Student: The target is a cyclase from Pseudomonadota, with this sequence: MKPPHLLTHIPDPDAEPYTPDPRSAWRVKLAFRVDFTNGGHVEGEDFLLDIPGRDLSTERAAEILVSSMNLLRAGPVTIRSMHIVRRGEHDDL

The starting minibinder is: SVEEDIEELLSRINRLRDLPGRFTLKFYFPAGDYKKKYISVELNDGETVTLPIERVGDRLLITIPFQ

Here is the predicted structure of the unmutated complex.
């Protein structure tokens, strides 16, 4: 795999929103920064979201991240790390 | 205003607590004239959480651990 470059992505307002999927065998674990349009920002790590398969683009990760938190005024999203993990195997990390 | 942004954050804490896993969010706000060193949040279950407000340069930092 080529090294992931840090992706700064402005979420598409027409993107499908995040919906929890208790049937999913897979989650994504994210470290991220979201810049707000008013000059603030939020950072996080170890953030888990359900995904429909074992693959996720960094652009889609940015969109479901913002949607999952229902952030207002979200601007650019930077994904600092992304790991696809099997449900149940990441709870202790 | 920074007060409005902090109040918006507080209104969302209960929803954020429903997400899976253990994670920590660090929210940074432009500081302005905001002088309080703590904020208190009443959660949906009636519990009150008090969070320190740290000054980092010209910004305020609120760190929220979710368990």
């Amino acid at each position: 795999m080529k090294p992931p470059h840090l992706l700064t992505h402005i979420p598409d307002p027409d993107a499908e929103p995040y919906t929890p999927d208790p049937r999913s065998a897979w989650r994504v674990k994210l470290a991220f920064r979201v810049d707000f349009t008013n000059g603030g920002h939020v950072e996080g790590e170890d953030f888990l979201l359900d995904i429909p398969g074992r693959d996720l683009s960094t652009e889609r990760a940015a969109e479901i991240l913002v949607s999952s938190m229902n952030l207002l005024r979200a601007g650019p999203v930077t994904i600092r790390s992304m790991h696809i993990v099997r449900r149940g195997e990441h709870d202790d990390l | 205003s920074v007060e409005e942004d902090i109040e918006e954050l507080l209104s969302r804490i209960n929803r954020l607590r429903d997400l899976p896993g253990r994670f920590t969010l660090k929210f940074y706000f432009p500081a302005g004239d905001y002088k309080k060193k703590y904020i208190s949040v009443e959660l949906n279950d009636g519990e009150t959480v008090t969070l320190p407000i740290e000054r980092v340069g010209d910004r305020l930092l609120i760190t929220i651990p979710f368990q």

All structures and binding effects here are computed rather than measured.

Would you expect Y28I to help this binder engage the target?

Tutor: No, it is predicted to hinder engagement. Binder Y28 sits on the first strand, where it forms a backbone-to-backbone hydrogen bond with target H41 and rests against target H41 and E43. Isoleucine keeps all of these contacts, so they don't explain the loss, though a flat ring may cover this surface better than a branched side chain. The starting design remains the reference, meaning the best design so far, on which each new candidate is built.

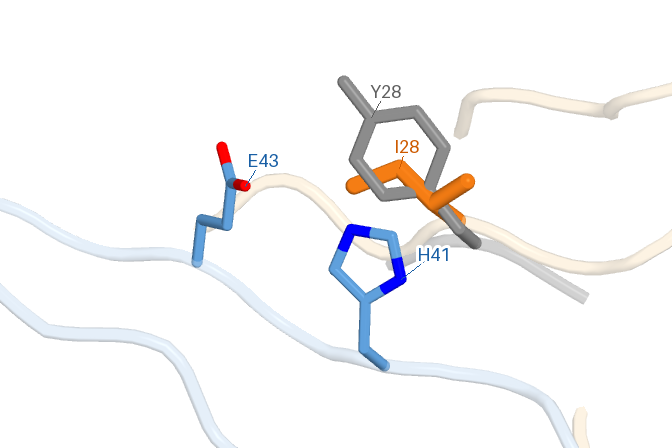
Binder mutation Y28I beside target H41 and E43, with the old side chain in gray, the new one in orange and target residues in blue. Here and below, any dashes link polar atoms that lie close in one sampled model; some don't hold up in repeat predictions, and the text doesn't count them.

Student: Evaluate the effect of E8I on the binder's affinity for the target.

Tutor: Predicted affinity decreases. E8, on the binder's first helix, lies against target L72 and forms a salt bridge with target R73. Isoleucine still meets the leucine but has no charge to offer the arginine, and losing that polar character is the likely cost.

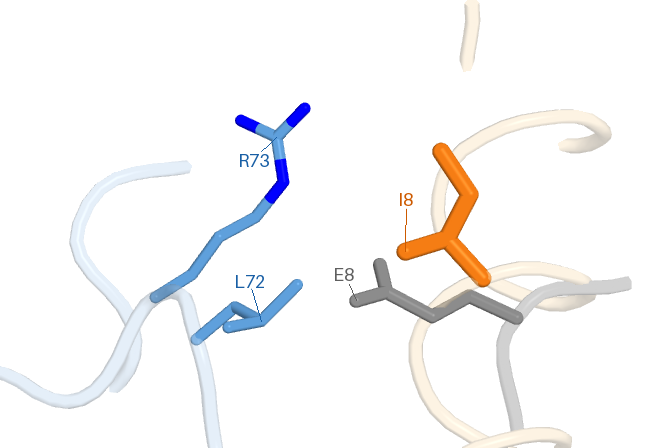
Binder mutation E8I with target L72 and R73.

Student: Say we engineer D5H and L19H into the binder. Gain, loss, or no real change in binding?

Tutor: A predicted gain. On the helix, binder D5 has a hydrogen bond to target N38 and a salt bridge with target R73. Histidine gives up the bridge, leaning on N38 and bonding to its backbone. In the binder's loop, H19 keeps leucine's contact with target F47 and adds a hydrogen bond to the backbone of target L48, which a leucine side chain cannot make. Binder R15 also gains bonds to the target backbone at S67 and S68. Neither mutation can be credited alone, and both pass into the new reference.

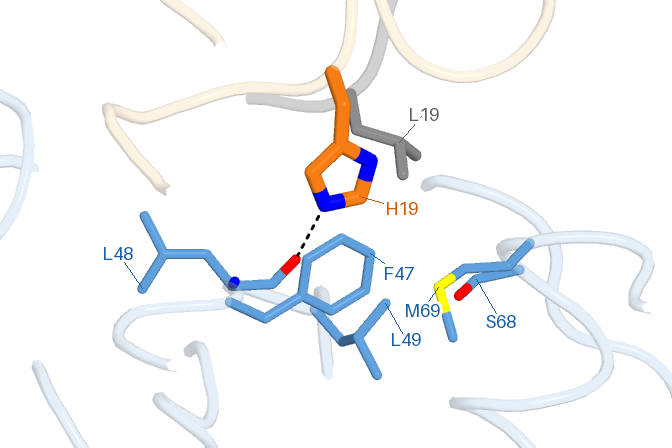
Binder mutation L19H with target F47, L48, L49, S68 and M69.

Student: Does the F29Y candidate show enhanced affinity over the reference?

Tutor: No, modelled affinity is diminished. F29, on the binder's first strand, only grazes target G40. Tyrosine reaches target F36, but neighboring binder Y28 loses its contact with target E43. Perhaps accommodating the added hydroxyl disturbs how the strand lies.

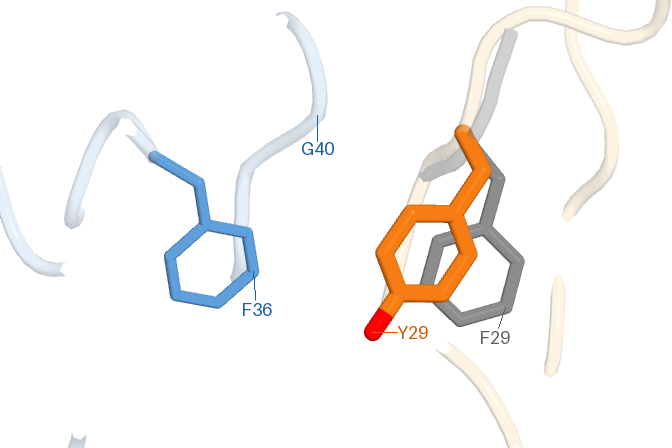
Binder mutation F29Y with target F36 and G40.

Student: Would you expect P20Y to help engagement?

Tutor: No, the prediction is that it hinders it. Binder P20, in the loop, touches target R27. Tyrosine instead lies against target L49 and bonds to the backbone of target S68. Meanwhile, binder H5 shifts its packing from target N38 to F36, and binder R12 loses contacts with target M69 and L71. Replacing a rigid proline with a bulky ring may unsettle more than the loop.

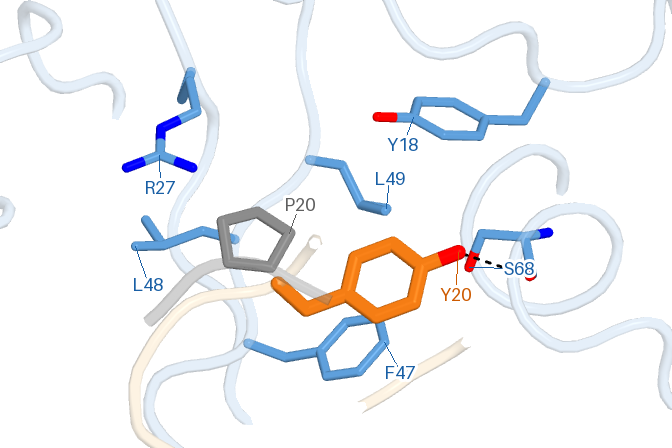
Binder mutation P20Y with target Y18, R27, F47, L48, L49 and S68.

Student: Evaluate the effect of H5R on affinity.

Tutor: Computed affinity increases. Like histidine, binder R5 rests on target N38 and bonds to its backbone, but it adds hydrogen bonds to the N38 side chain and the backbone of target G39. Arginine's reach and multiple donors suit that polar patch. Binder R12 also trades target M69 and L71 for contacts with N70 and L72, and binder R15 leaves target M69, so the benefit need not come from the new bonds at position 5. This candidate becomes the reference.

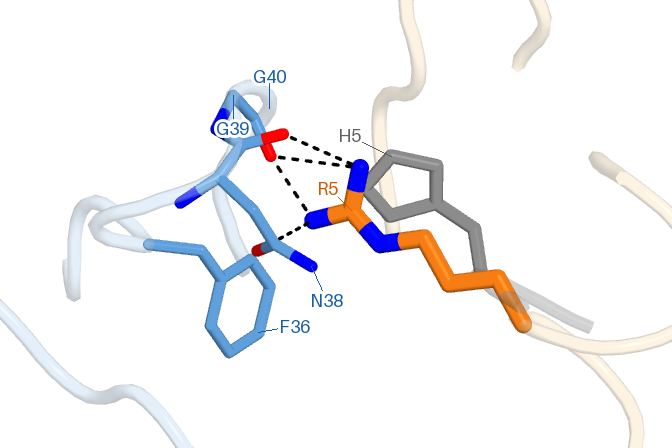
Binder mutation H5R with target F36, N38, G39 and G40.

Student: Say we introduce I13T and L25Q together. Gain, loss, or no real change?

Tutor: A large predicted loss. Binder I13, on the helix, lightly brushes target M69 and L71, while binder L25, on the strand, sits against target V42 and M69. The candidate cannot be placed on the target with confidence, so there are no new contacts to interpret. Both mutations put polar groups in greasy surroundings, which might harm the interface or the binder's own fold, but their effects can't be separated.

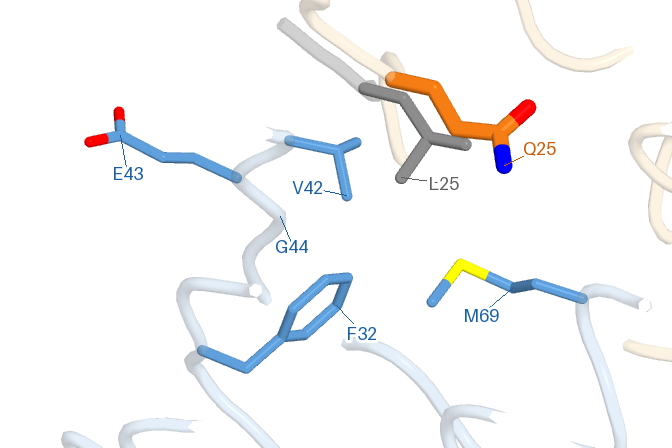
Binder mutation L25Q with target F32, V42, E43, G44 and M69.

Student: Does the R12V candidate show enhanced affinity over the reference?

Tutor: Yes, predicted affinity is enhanced. Binder R12, on the helix, hydrogen-bonds to target N70 and lies along N70 and L72, whereas valine just skims target M69 and L71. The gains appear elsewhere: binder E4 bonds to target N38 and touches target R73, and binder E7 takes over the R73 salt bridge from binder E8. Binder L25 loses its packing against target V42 and M69. A smaller side chain plausibly lets the helix settle into a better position overall. V12 joins the reference.

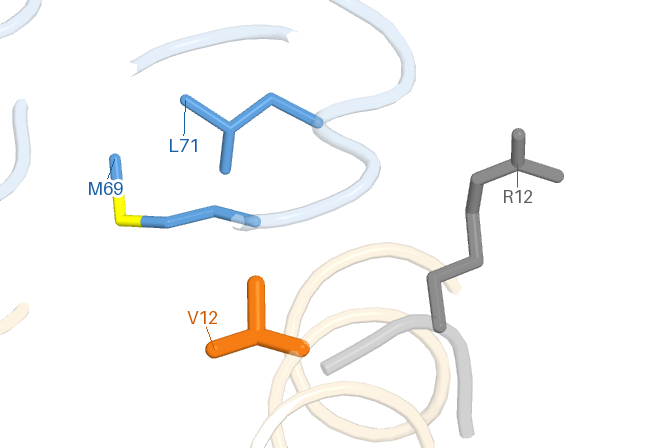
Binder mutation R12V with target M69 and L71, the old binder overlaid on the new pose.

Student: Would you expect L16S to help the binder engage?

Tutor: No, modelled engagement seems unaffected. Binder L16, on the helix, nestles against target F47 and M69, while serine hardly reaches M69. Binder L25 regains contact with that methionine, which may compensate, and binder R59 comes near the like-charged target R33. With no clear advantage to serine, the reference keeps L16.

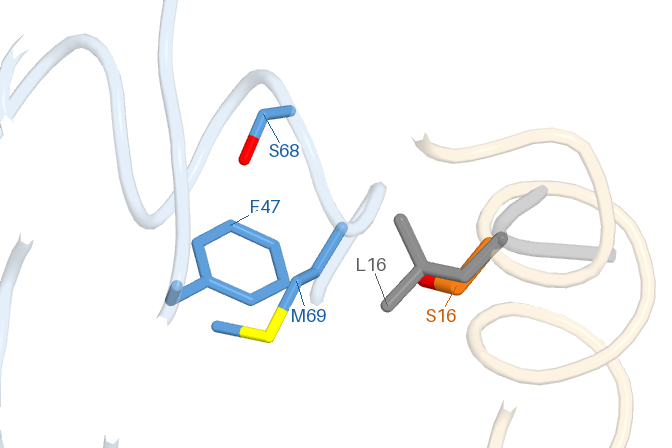
Binder mutation L16S with target F47, S68 and M69.

Student: Evaluate the effect of Y28Q on affinity.

Tutor: Affinity is predicted to decrease. Glutamine preserves tyrosine's backbone bond and packing with target H41, but binder E4 and E7 lose their hold on the target's N38 and R73 patch. Since both isoleucine and glutamine fall short with the local contacts intact, I infer that the aromatic ring helps seat the binder.

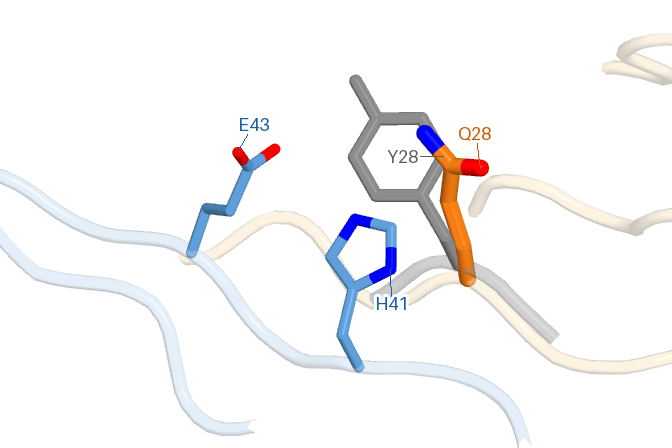
Binder mutation Y28Q with target H41 and E43.

Student: Say we combine R5E with V12R. Gain, loss, or no real change?

Tutor: A computed loss. Binder E5 scarcely touches target N38, giving up arginine's bonds to N38 and G39. Binder R12 recovers its contacts with target N70 and L72. The salt bridge to target R73 returns from binder E7 to E8, binder E4 loses its contacts, and binder R59 bonds to the backbone of target G39. Much of this reverses the rearrangement seen with valine, which may explain the result, though R5E could contribute too.

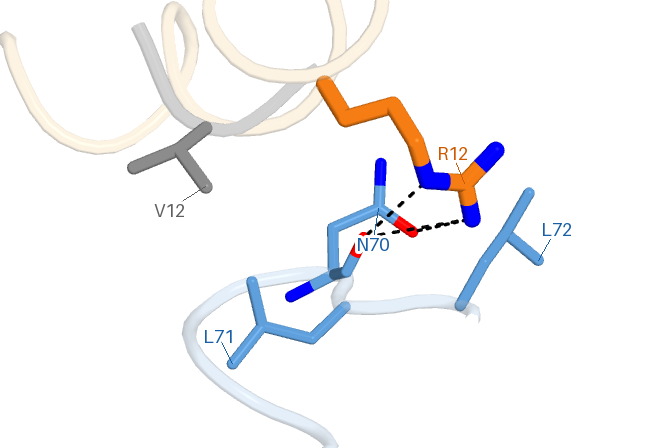
Binder mutation V12R with target N70, L71 and L72, the old binder overlaid on the new pose.

Student: Does the R5A candidate show enhanced affinity over the reference?

Tutor: No, predicted affinity is comparable. Alanine drops arginine's bonds to target N38 and G39 and makes no lasting contact of its own. However, binder R59 picks up the G39 backbone, and binder E8 gains a salt bridge with target R73. These may make up the difference, so the arginine looks dispensable in this setting. The reference still keeps R5.

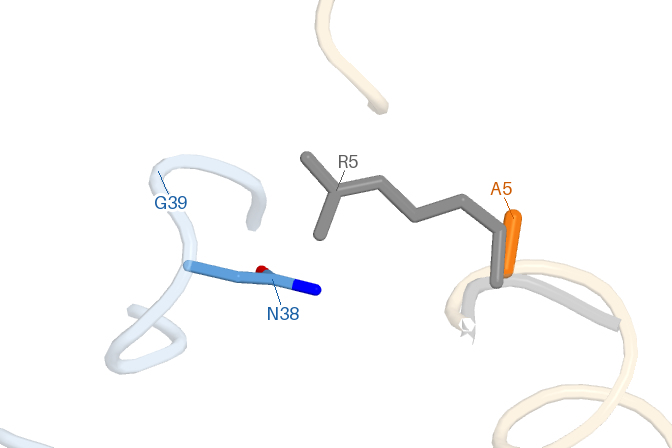
Binder mutation R5A with target N38 and G39.

Student: Would you expect F29Q to help engagement?

Tutor: No, it is expected to hinder it. In the current reference, binder F29 rests against target F36, whereas glutamine only brushes target G40. Binder R5 moves onto F36 and loses part of its grip on target N38. With tyrosine also faring worse, this position seems to prefer a wholly nonpolar ring.

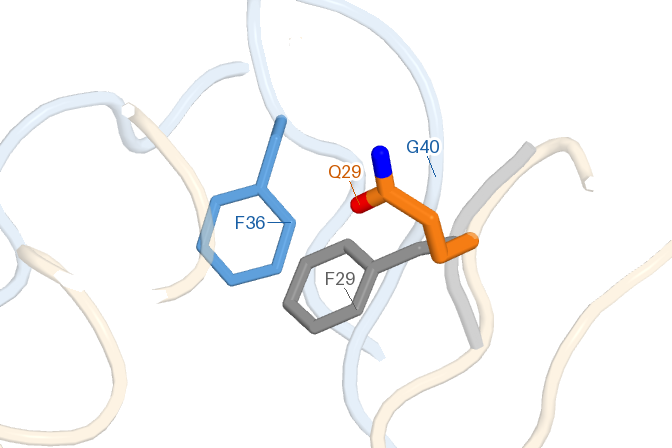
Binder mutation F29Q with target F36 and G40.

Student: Evaluate the effect of F27L on affinity.

Tutor: Modelled affinity decreases. Binder F27, on the first strand, spans target F36 and V42, but leucine reaches only V42. Binder R59 also approaches target R33, another positive charge. Being hydrophobic is apparently not enough here, and the ring's reach probably matters.

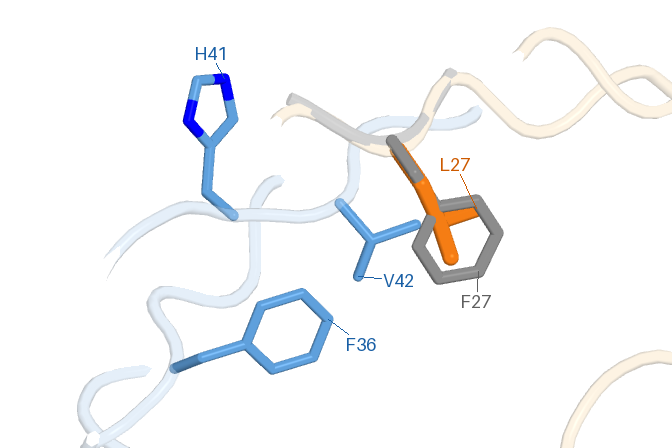
Binder mutation F27L with target F36, H41 and V42.

Student: Say we put R22E into the binder. Gain, loss, or no real change?

Tutor: No real change is predicted. At this loop position, arginine and glutamate alike make only glancing contact with target D46, which may be why reversing the charge matters so little. Binder P20 slips off target R27 without evident cost. The reference keeps R22.

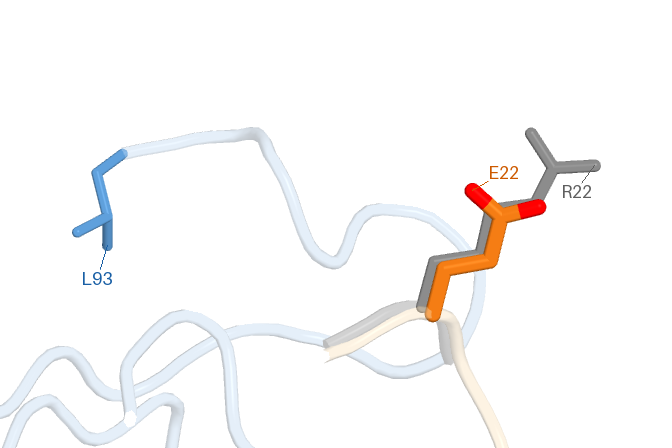
Binder mutation R22E with target L93.

Student: Does the V12M candidate show enhanced affinity over the reference?

Tutor: No, predicted affinity is greatly diminished. Methionine, like valine, merely skims target M69 and L71. Yet binder E4 loses target N38 and R73, and the R73 salt bridge passes from binder E7 back to E8. This resembles the arrangement with arginine at position 12, suggesting that long side chains keep the helix from settling. The contacts don't explain why the drop is so large.

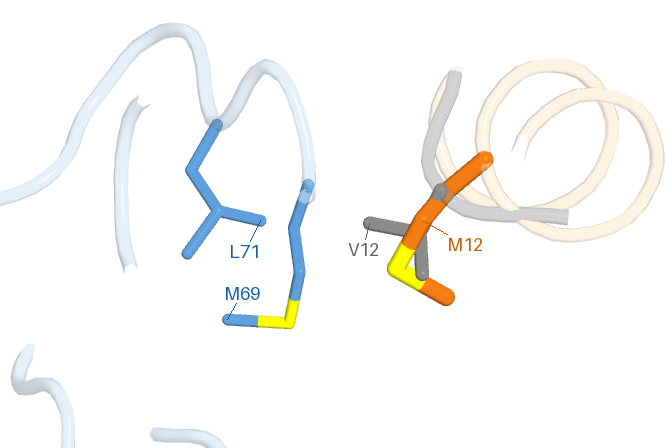
Binder mutation V12M with target M69 and L71.

Student: Would you expect R15E to help the binder engage?

Tutor: No, engagement seems unaffected in the prediction. Binder R15, on the helix, hydrogen-bonds to target N70 and the backbone of target S67, and lies against target M69 and N70. Glutamate loses the bonds but keeps the packing, so those bonds probably add little net benefit. The reference keeps R15.

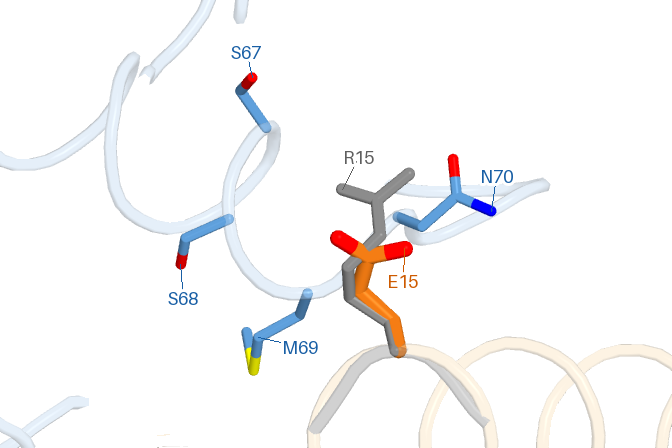
Binder mutation R15E with target S67, S68, M69 and N70.

Student: Which design comes out best overall?

Tutor: The reference established by R12V, which differs from the start by D5R, R12V and L19H. It is predicted to bind far better than the starting design, and its interface is modelled with confidence. Its sequence is: SVEERIEELLSVINRLRDHPGRFTLKFYFPAGDYKKKYISVELNDGETVTLPIERVGDRLLITIPFQ

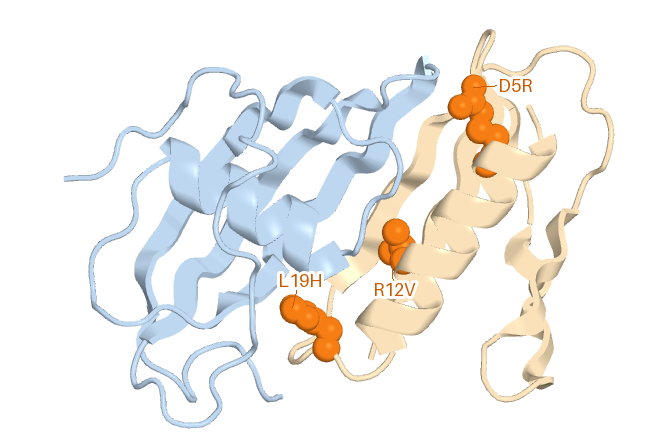
The whole final complex, with the target in pale blue, the binder in pale orange and side chains that differ from the start as orange spheres.

Student: So what does this target want from a binder?

Tutor: The predictions favor a strand that pairs with the target's own, through the backbones of binder K26 and Y28 and target E43 and H41. Its side chains do best as aromatics: binder F27 over target F36 and V42, binder Y28 on target H41, and binder F29 against target F36.

On the binder's helix, they favor glutamates at 4, 7 and 8 facing the target's loops. E4 bonds to target N38, E7 pairs with target R73, and E8 bonds to the target backbone at L72 and R73. Position 12 does best with a compact valine. Arginine beats histidine at position 5, although alanine does about as well once V12 is present. In the binder's loop, proline is preferred to tyrosine at 20, and H19 combines packing against target F47 with a bond to target L48, though its benefit is only seen as part of a pair.

Binder positions 15, 16 and 22 tolerate the mutations tried. The predictions argue against long side chains at 12, isoleucine at 8, making 13 and 25 polar together, adding a hydroxyl to F29, or removing any of the rings at 27, 28 and 29.